# Minibinder variants against a Boletus edulis ribonuclease H1 N-terminal domain-containing protein

The target was the ribonuclease H1 N-terminal domain-containing protein from Boletus edulis BED1.

Target sequence: MPVVTAPPVPTLLDSPVTTVKVNGQTIYRKTYKGTDFDVPKEDSEGPFYVITKGYRIGIIDNWGVASDAVTGVSGAVFCKVDTMEAALAKMLRAIDSKAAKVLEKK

Starting minibinder: MKKYSDEEIKEVIEEAAGQSSMGDDPEYNKWVQSNIKAADEGDDTAKENLKAILRVAEEEGLEKLAEFIKKVLA

Predicted structure:
């Protein structure tokens, strides 16, 4: 019996995170369709800043950190959502629509 | 040329913070205020940042902040 395709958000919520070190800081990441994006620690209560275009893309739960991805960037795209599930939905939709893009400084 | 006083900009930010969880993160509020001020003074990078901020304000239902940003960008 073929597996019914579940909505990608619940599946990705259960997927493992990877950890990477960037400039000595530990960053948690998930991957969807070959695109890596930042995620907060699994027990985060928000706020959730979803950055779909910026120097880094993903879901960051602190504006002090998130602002580094968007400040001074032409064309940055981000939003704030209240739940991790909503944040993942926005991130996955951006990846599916080819709207997610890591931008470079001029 | 600057069209809005620092007091007007601060007042709009304070109202928006009272209407949403925007007030939960003072670093975001400072960033928004800084961009409004710079864009009103003609900074093109700040104007680009305001386009993203406007989208967020509209999604959160912050009507006064959104209207103010549109006036700054006009």
């Amino acid at each position: 019996m073929p597996v019914v395709t579940a909505p990608p958000v619940p599946t990705l919520l259960d997927s493992p995170v990877t950890t990477v070190k960037v400039n000595g800081q530990t960053i948690y990441r998930k991957t969807y369709k070959g695109t890596d994006f930042d995620v907060p620690k699994e027990d985060s209560e928000g706020p959730f800043y979803v950055i779909t275009k910026g120097y880094r893309i993903g879901i960051i739960d602190n504006w002090g950190v998130a602002s580094d991805a968007v400040t001074g960037v032409s064309g940055a795209v981000f939003c704030k959502v209240d739940t991790m599930e909503a944040a993942l939905a926005k991130m996955l939709r951006a990846i599916d629509s080819k709207a997610a893009k890591v931008l470079e400084k001029k | 040329m600057k069209k809005y006083s620092d007091e007007e900009i601060k007042e709009v930010i304070e109202e928006a913070a009272g209407q949403s969880s925007m007030g939960d993160d003072p670093e975001y509020n400072k960033w928004v205020q800084s961009n409004i001020k710079a864009a009103d003074e003609g900074d093109d990078t700040a104007k680009e940042n305001l386009k993203a901020i406007l989208r967020v304000a509209e999604e959160e239902g912050l009507e006064k902040l959104a209207e103010f940003i549109k006036k700054v960008l006009a």

All structures and binding effects described here were predicted by computation, and none was measured.

## W31E

The W31E variant was predicted to bind worse than its parent, the best design so far, which here was the starting sequence. The replacement put a negative charge in place of a large aromatic ring in the binder's second helix. Neither design could be placed reliably on the target, so contacts could not explain the loss.

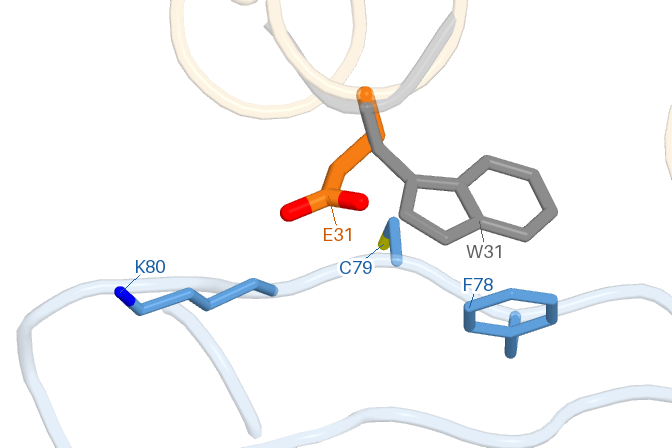
W31E near target Phe78, Cys79 and Lys80, with the parent laid onto the variant's pose, the old side chain gray, the new one orange and target residues blue. The close-ups each come from a single predicted structure, whose polar contacts are dashed; the text follows the consensus of the predictions, so the two can differ.

## E59Q

In the E59Q variant, predicted recognition of the target was about equal to the parent's. The replacement removed a charge from the binder's third helix, and Gln59 made no lasting contact with the target. It was not kept.

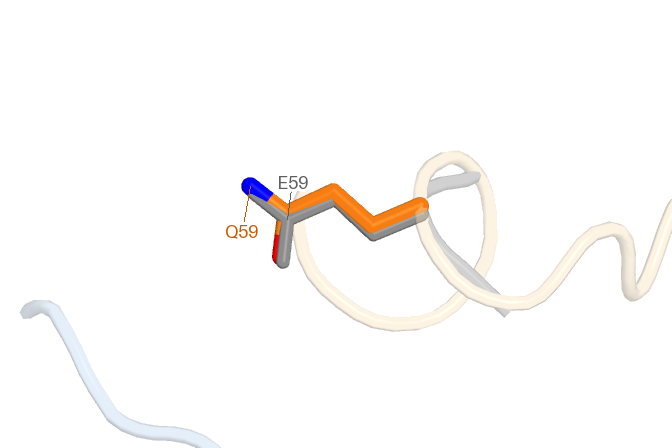
E59Q, with the parent laid onto the variant's pose and no target residue near enough to draw.

## R55K

Applied to the parent, R55K was roughly neutral for predicted binding. It preserved a positive charge in the third helix, and the binder's placement remained uncertain. The parent stayed unchanged.

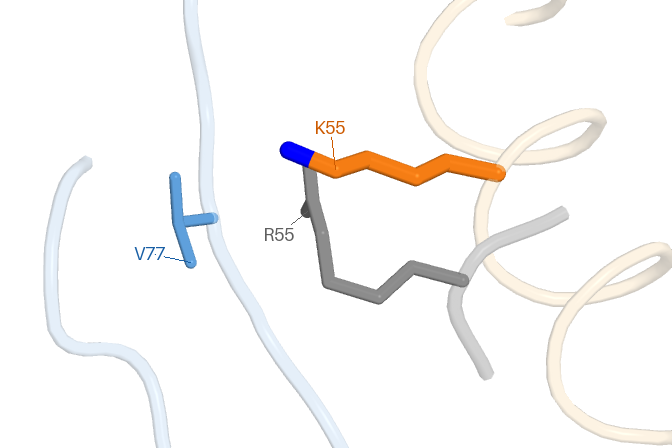
R55K beside target Val77.

## W31K

Here W31K was examined, and predicted binding was diminished. There was again no dependable pose to interpret. Since both charges fared worse than tryptophan, binder position 31 may prefer an uncharged or aromatic side chain.

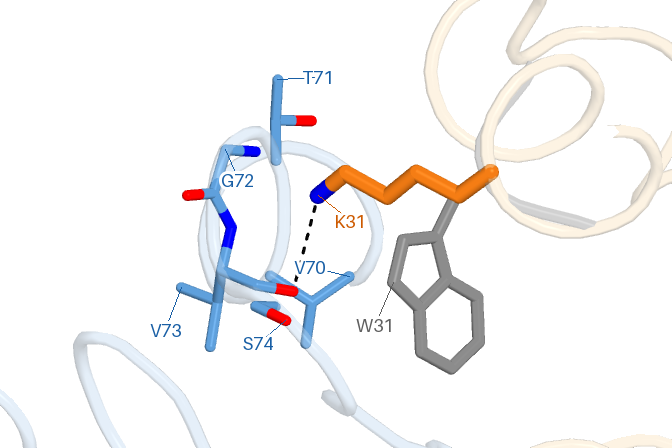
W31K near target Val70 through Ser74, with the parent laid onto the variant's pose.

## E27V and E48I

With E27V and E48I, modelled binding rose sharply, and a defined pose emerged. Binder Val27, in the second helix, rested against target Trp63, while binder Ile48, in the third, lay against the target loop at Gly72 and Val73.

Glutamate is costly to bury against nonpolar groups, so hydrophobic side chains plausibly suited these patches better. Neither replacement was tested alone, and both were carried forward.

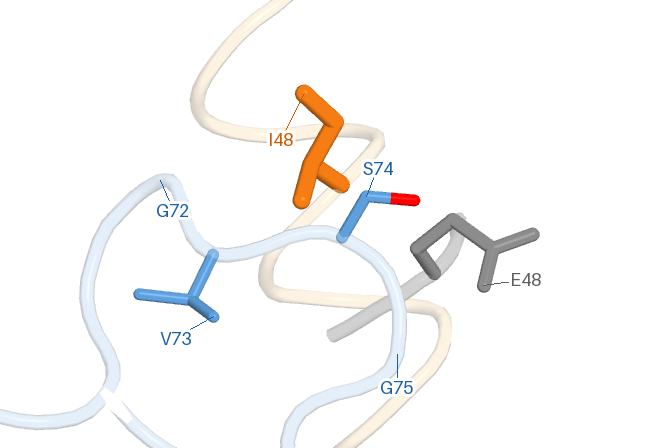
E48I beside target Gly72, Val73, Ser74 and Gly75.

## M22A and V56N

The variant with M22A and V56N was predicted to bind better and became the parent. In a binder loop, Met22 had touched target Tyr49 and Lys80, whereas the smaller Ala22 fitted against Lys80, Val81 and Asp82. In the third helix, Asn56 kept valine's contact with target Phe78 and added a hydrogen bond to the target's Lys80 backbone, which a valine side chain cannot make.

Nearby, a backbone hydrogen bond to target Lys80 passed from binder Ser21 to Gly23, and binder Asp25 and Tyr28 gained contacts with target Pro47 and Tyr49, respectively. Binder Trp31 lost contact with target Ser67, and binder Arg55 lost its hydrogen bond to the target's Ala76 backbone. The net gain could not be assigned to either replacement.

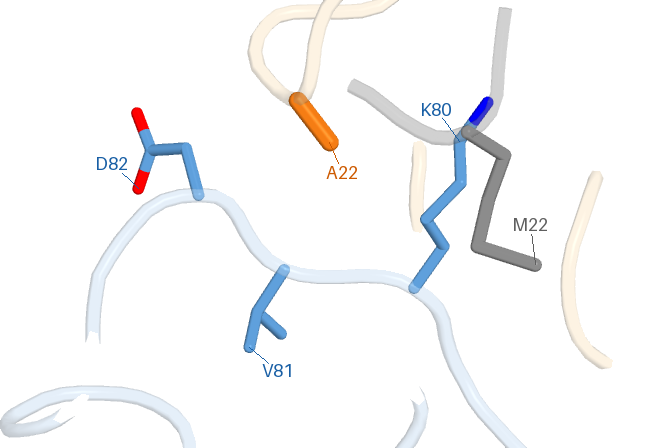
M22A near target Lys80, Val81 and Asp82, with the parent laid onto the variant's pose.

## S20F and E59W

With S20F and E59W, predicted recognition was poorer than in the parent. Binder Ser20 had grazed target Lys80, and Phe20 found no stable partner from that loop position. Binder Trp59 lay against target Val77 but gave up glutamate's salt bridge to target Lys90.

Binder Asp25 also left target Pro47, and binder Asn56 lost its hydrogen bond to the target backbone. The added aromatic surface apparently did not repay these losses.

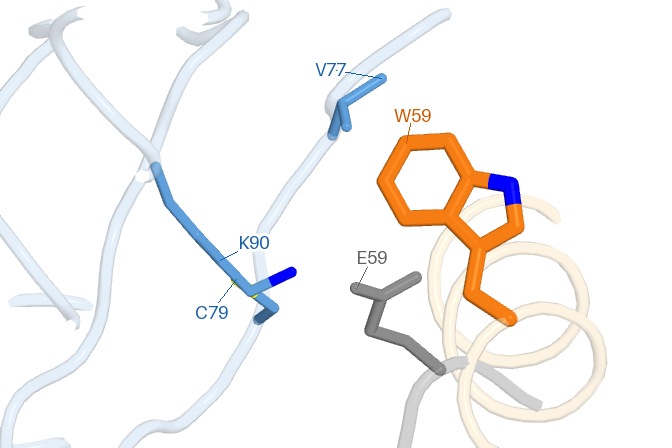
E59W with target Val77, Cys79 and Lys90.

## W31Y

Applied to the parent, W31Y favored predicted binding and was kept. Like tryptophan, binder Tyr31 leaned on target Trp63 and hydrogen-bonded to target Thr71. Elsewhere, binder Glu59 gained contact with target Cys79. The smaller ring and its hydroxyl may have fitted this partly polar site better, although the similar contacts left the reason open.

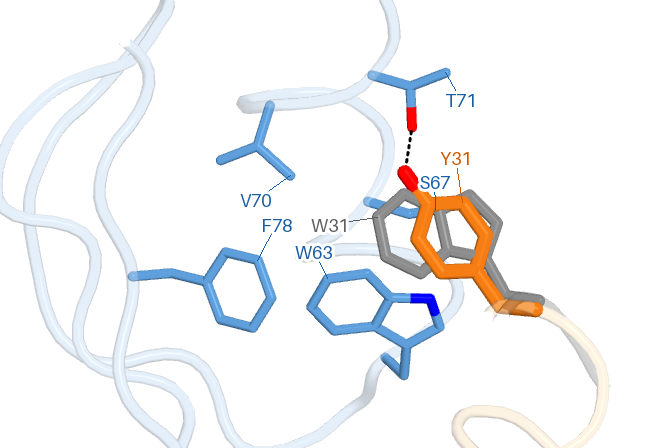
W31Y among target Trp63, Ser67, Val70, Thr71 and Phe78.

## V27L and Y31W

Here V27L and Y31W were examined together, and they diminished predicted binding. Binder Leu27 still met target Trp63. Binder Trp31 kept tyrosine's interactions and added packing against target Thr71 and Phe78, while binder Glu59 lost target Cys79.

Extra packing thus did not ensure a better design. Undoing the favorable W31Y probably contributed, and the effect of leucine remained unresolved.

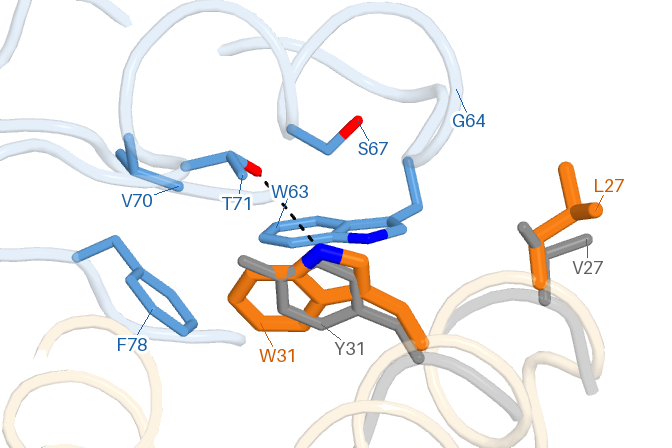
V27L and Y31W with target residues including Trp63, Thr71 and Phe78.

## A52G and R55Q

When A52G and R55Q were tried, modelled binding dropped. In the third helix, Ala52 had sat against target Phe78, but Gly52 only brushed that ring and target Ala76. Binder Gln55 retained arginine's contact with target Val77. Glycine removed a packing methyl group and tends to destabilize helices, though the lost charge at position 55 may also have mattered.

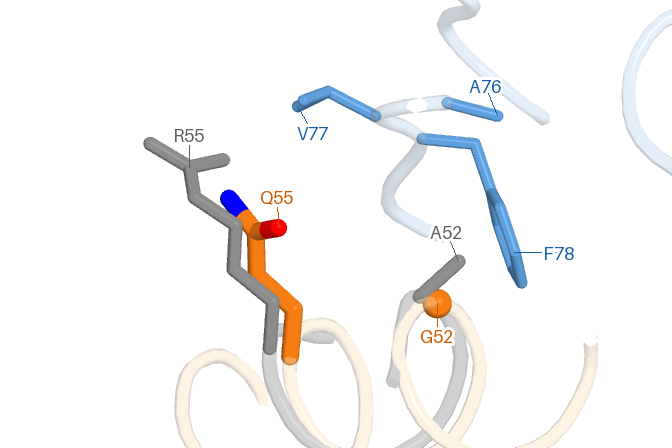
A52G and R55Q beside target Ala76, Val77 and Phe78.

## Y28W and I53S

The variant with Y28W and I53S was predicted to bind far worse and had no reliable pose. From the second helix, Tyr28 had nestled among target Tyr49, Trp63 and Phe78, while binder Ile53 had only skimmed Phe78. Tryptophan may have crowded this aromatic cluster, or serine may have weakened the packing of the binder's own third helix.

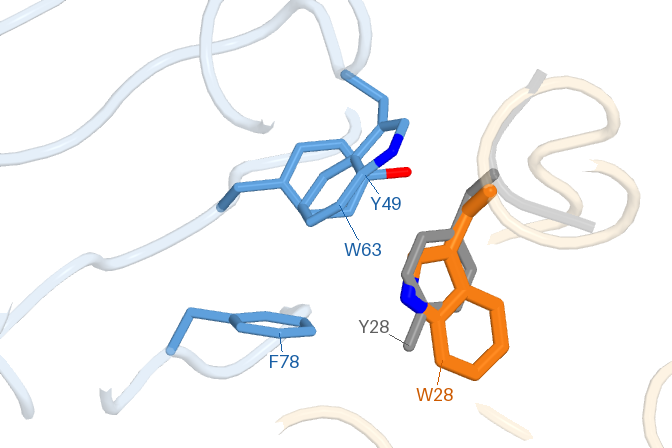
Y28W near target Tyr49, Trp63 and Phe78, with the variant laid onto the parent's pose.

## I48V and N49D

With I48V and N49D, predicted recognition was far poorer than in the parent, and the binder's placement became uncertain. Binder Ile48 had covered target Gly72 and Val73. Its neighbor Asn49 had touched target Thr71 and hydrogen-bonded to the Gly72 backbone. Valine has less reach, and aspartate replaces a hydrogen-bond donor with a charge, so either could have loosened the hold on this loop.

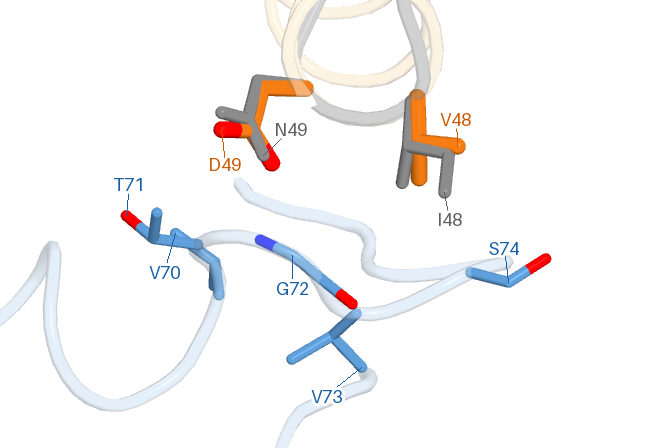
I48V and N49D near target Val70 through Ser74, with the variant laid onto the parent's pose.

## A22E and N49L

Applied to the parent, A22E and N49L strongly disfavored predicted binding, leaving no trustworthy pose. Glutamate at binder position 22 would have brought bulk and a like charge close to target Asp82. Leucine at position 49 could not reproduce asparagine's side-chain hydrogen bonding at target Gly72. Both were plausible causes.

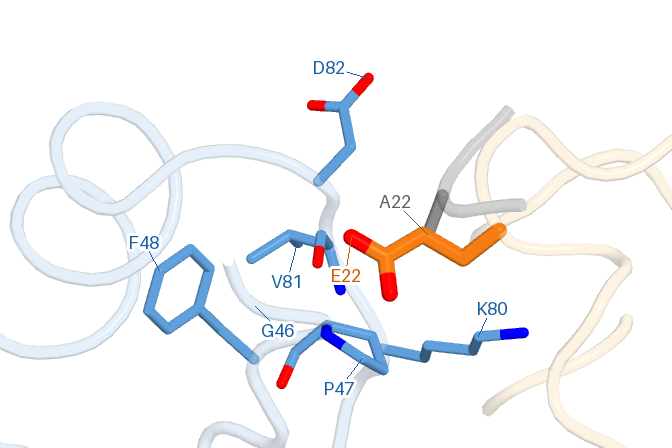
A22E near target residues including Pro47, Lys80, Val81 and Asp82, with the variant laid onto the parent's pose.

## M1S and A74Q

Here M1S and A74Q were examined, and predicted binding was enhanced. These residues lay at the binder's two ends and had no persistent target contact before or after, so contacts did not explain the gain. Both replacements were carried forward.

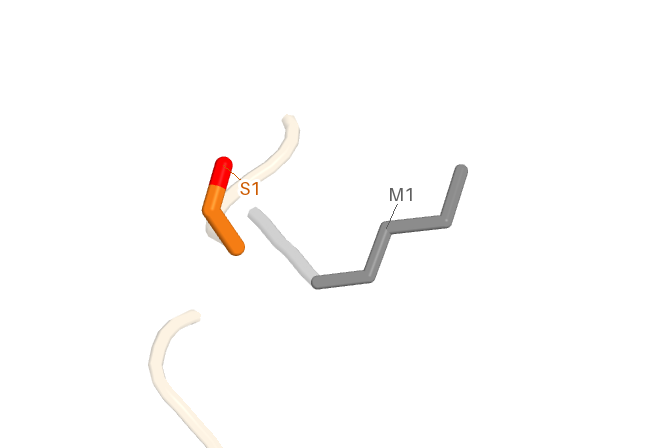
M1S, with no target residue near enough to draw.

## A22N and E60D

When A22N and E60D were tried, modelled binding fell. Binder Asn22 retained target Lys80 but lost Val81 and Asp82. In the third helix, Asp60 no longer reached target Lys80 as Glu60 had. Binder Asp25 and Glu59 also parted from target Pro47 and Cys79, respectively. Asparagine may have been too large for its site, and aspartate too short despite its conserved charge.

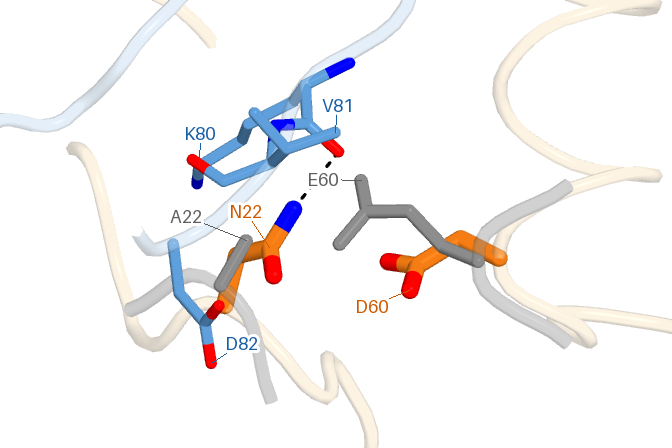
A22N and E60D with target Lys80, Val81 and Asp82.

## S20L and N56T

The variant with S20L and N56T was predicted to bind far worse. Binder Leu20, like serine, made only glancing contact with target Lys80. Binder Thr56 stayed against target Phe78 but hydrogen-bonded to its backbone instead of that of Lys80.

In the binder loop, Ala22 lost target Lys80 and Val81, and Asp25 lost target Pro47. Either the relocated hydrogen bond or the bulkier leucine could have shifted that loop.

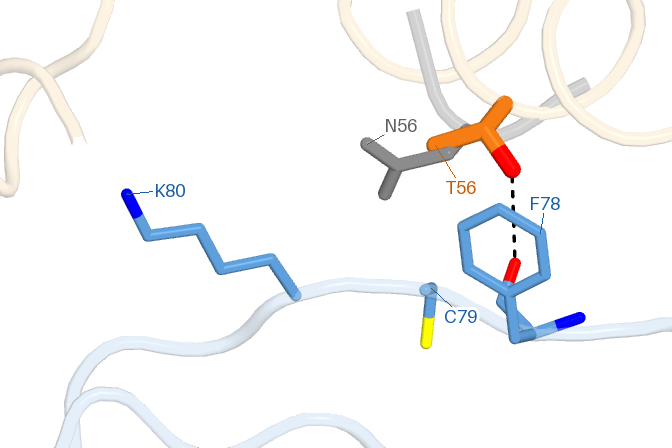
N56T beside target Phe78, Cys79 and Lys80.

## Y28Q and N49H

With Y28Q and N49H, predicted recognition was far poorer than in the parent, and no dependable pose remained. Glutamine removed the binder ring that had joined target Tyr49, Trp63 and Phe78. Histidine can form hydrogen bonds, but may have fitted poorly where asparagine had met target Thr71 and Gly72.

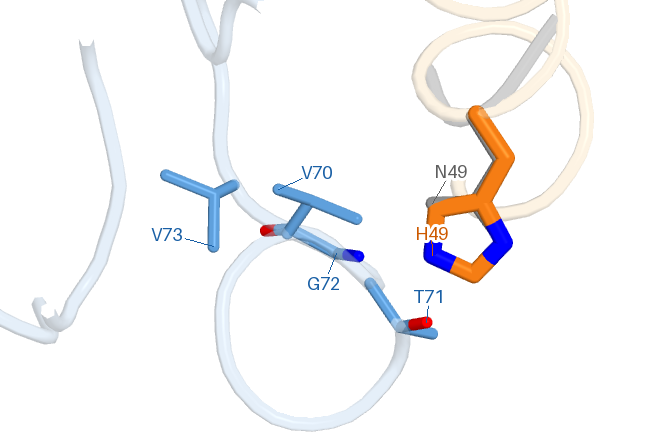
N49H near target Val70 through Val73, with the variant laid onto the parent's pose.

## The resulting design and what the predictions favored

The best design carried M1S, M22A, E27V, W31Y, E48I, V56N and A74Q. It was predicted to bind far better than the start, with a confidently modelled interface.

Final sequence: SKKYSDEEIKEVIEEAAGQSSAGDDPVYNKYVQSNIKAADEGDDTAKINLKAILRNAEEEGLEKLAEFIKKVLQ

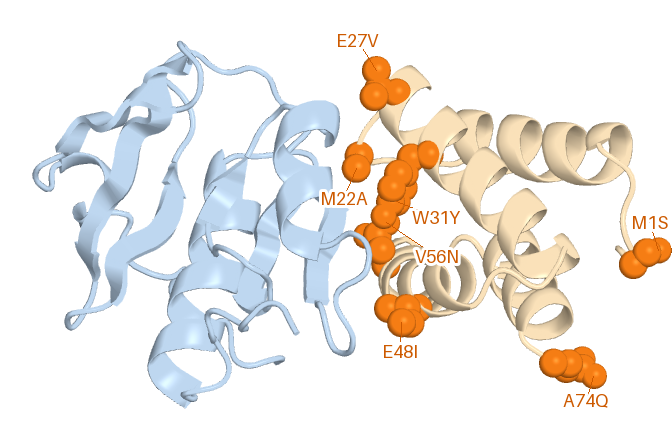
The whole final complex, with the target pale blue, the binder pale orange and side chains that differ from the start as orange spheres.

The predictions favored closely fitted cover for the target's aromatic surface of Tyr49, Trp63 and Phe78, supplied by binder Val27, Tyr28, Tyr31 and Ala52. At position 31, tyrosine outperformed tryptophan, which had outperformed glutamate and lysine. The target loop from Thr71 to Val73 was best matched by hydrophobic Ile48 beside the neutral amide of Asn49.

Along target Val77 through Asp82, the favored binder had a small Ala22, hydrogen bonds from Asn56 and the Gly23 backbone, and long side chains at Arg55, Glu59 and Glu60. Binder Asp25 added contact with target Pro47 and a hydrogen bond to target Tyr49.

The predictions argued against charge at binder positions 27, 31 and 48, larger residues at 20 and 22, trimming at 48, 52 or 60, and replacing Tyr28, Asn49 or Asn56. Except at position 31, these preferences came from paired replacements and remained inferences about the individual residues.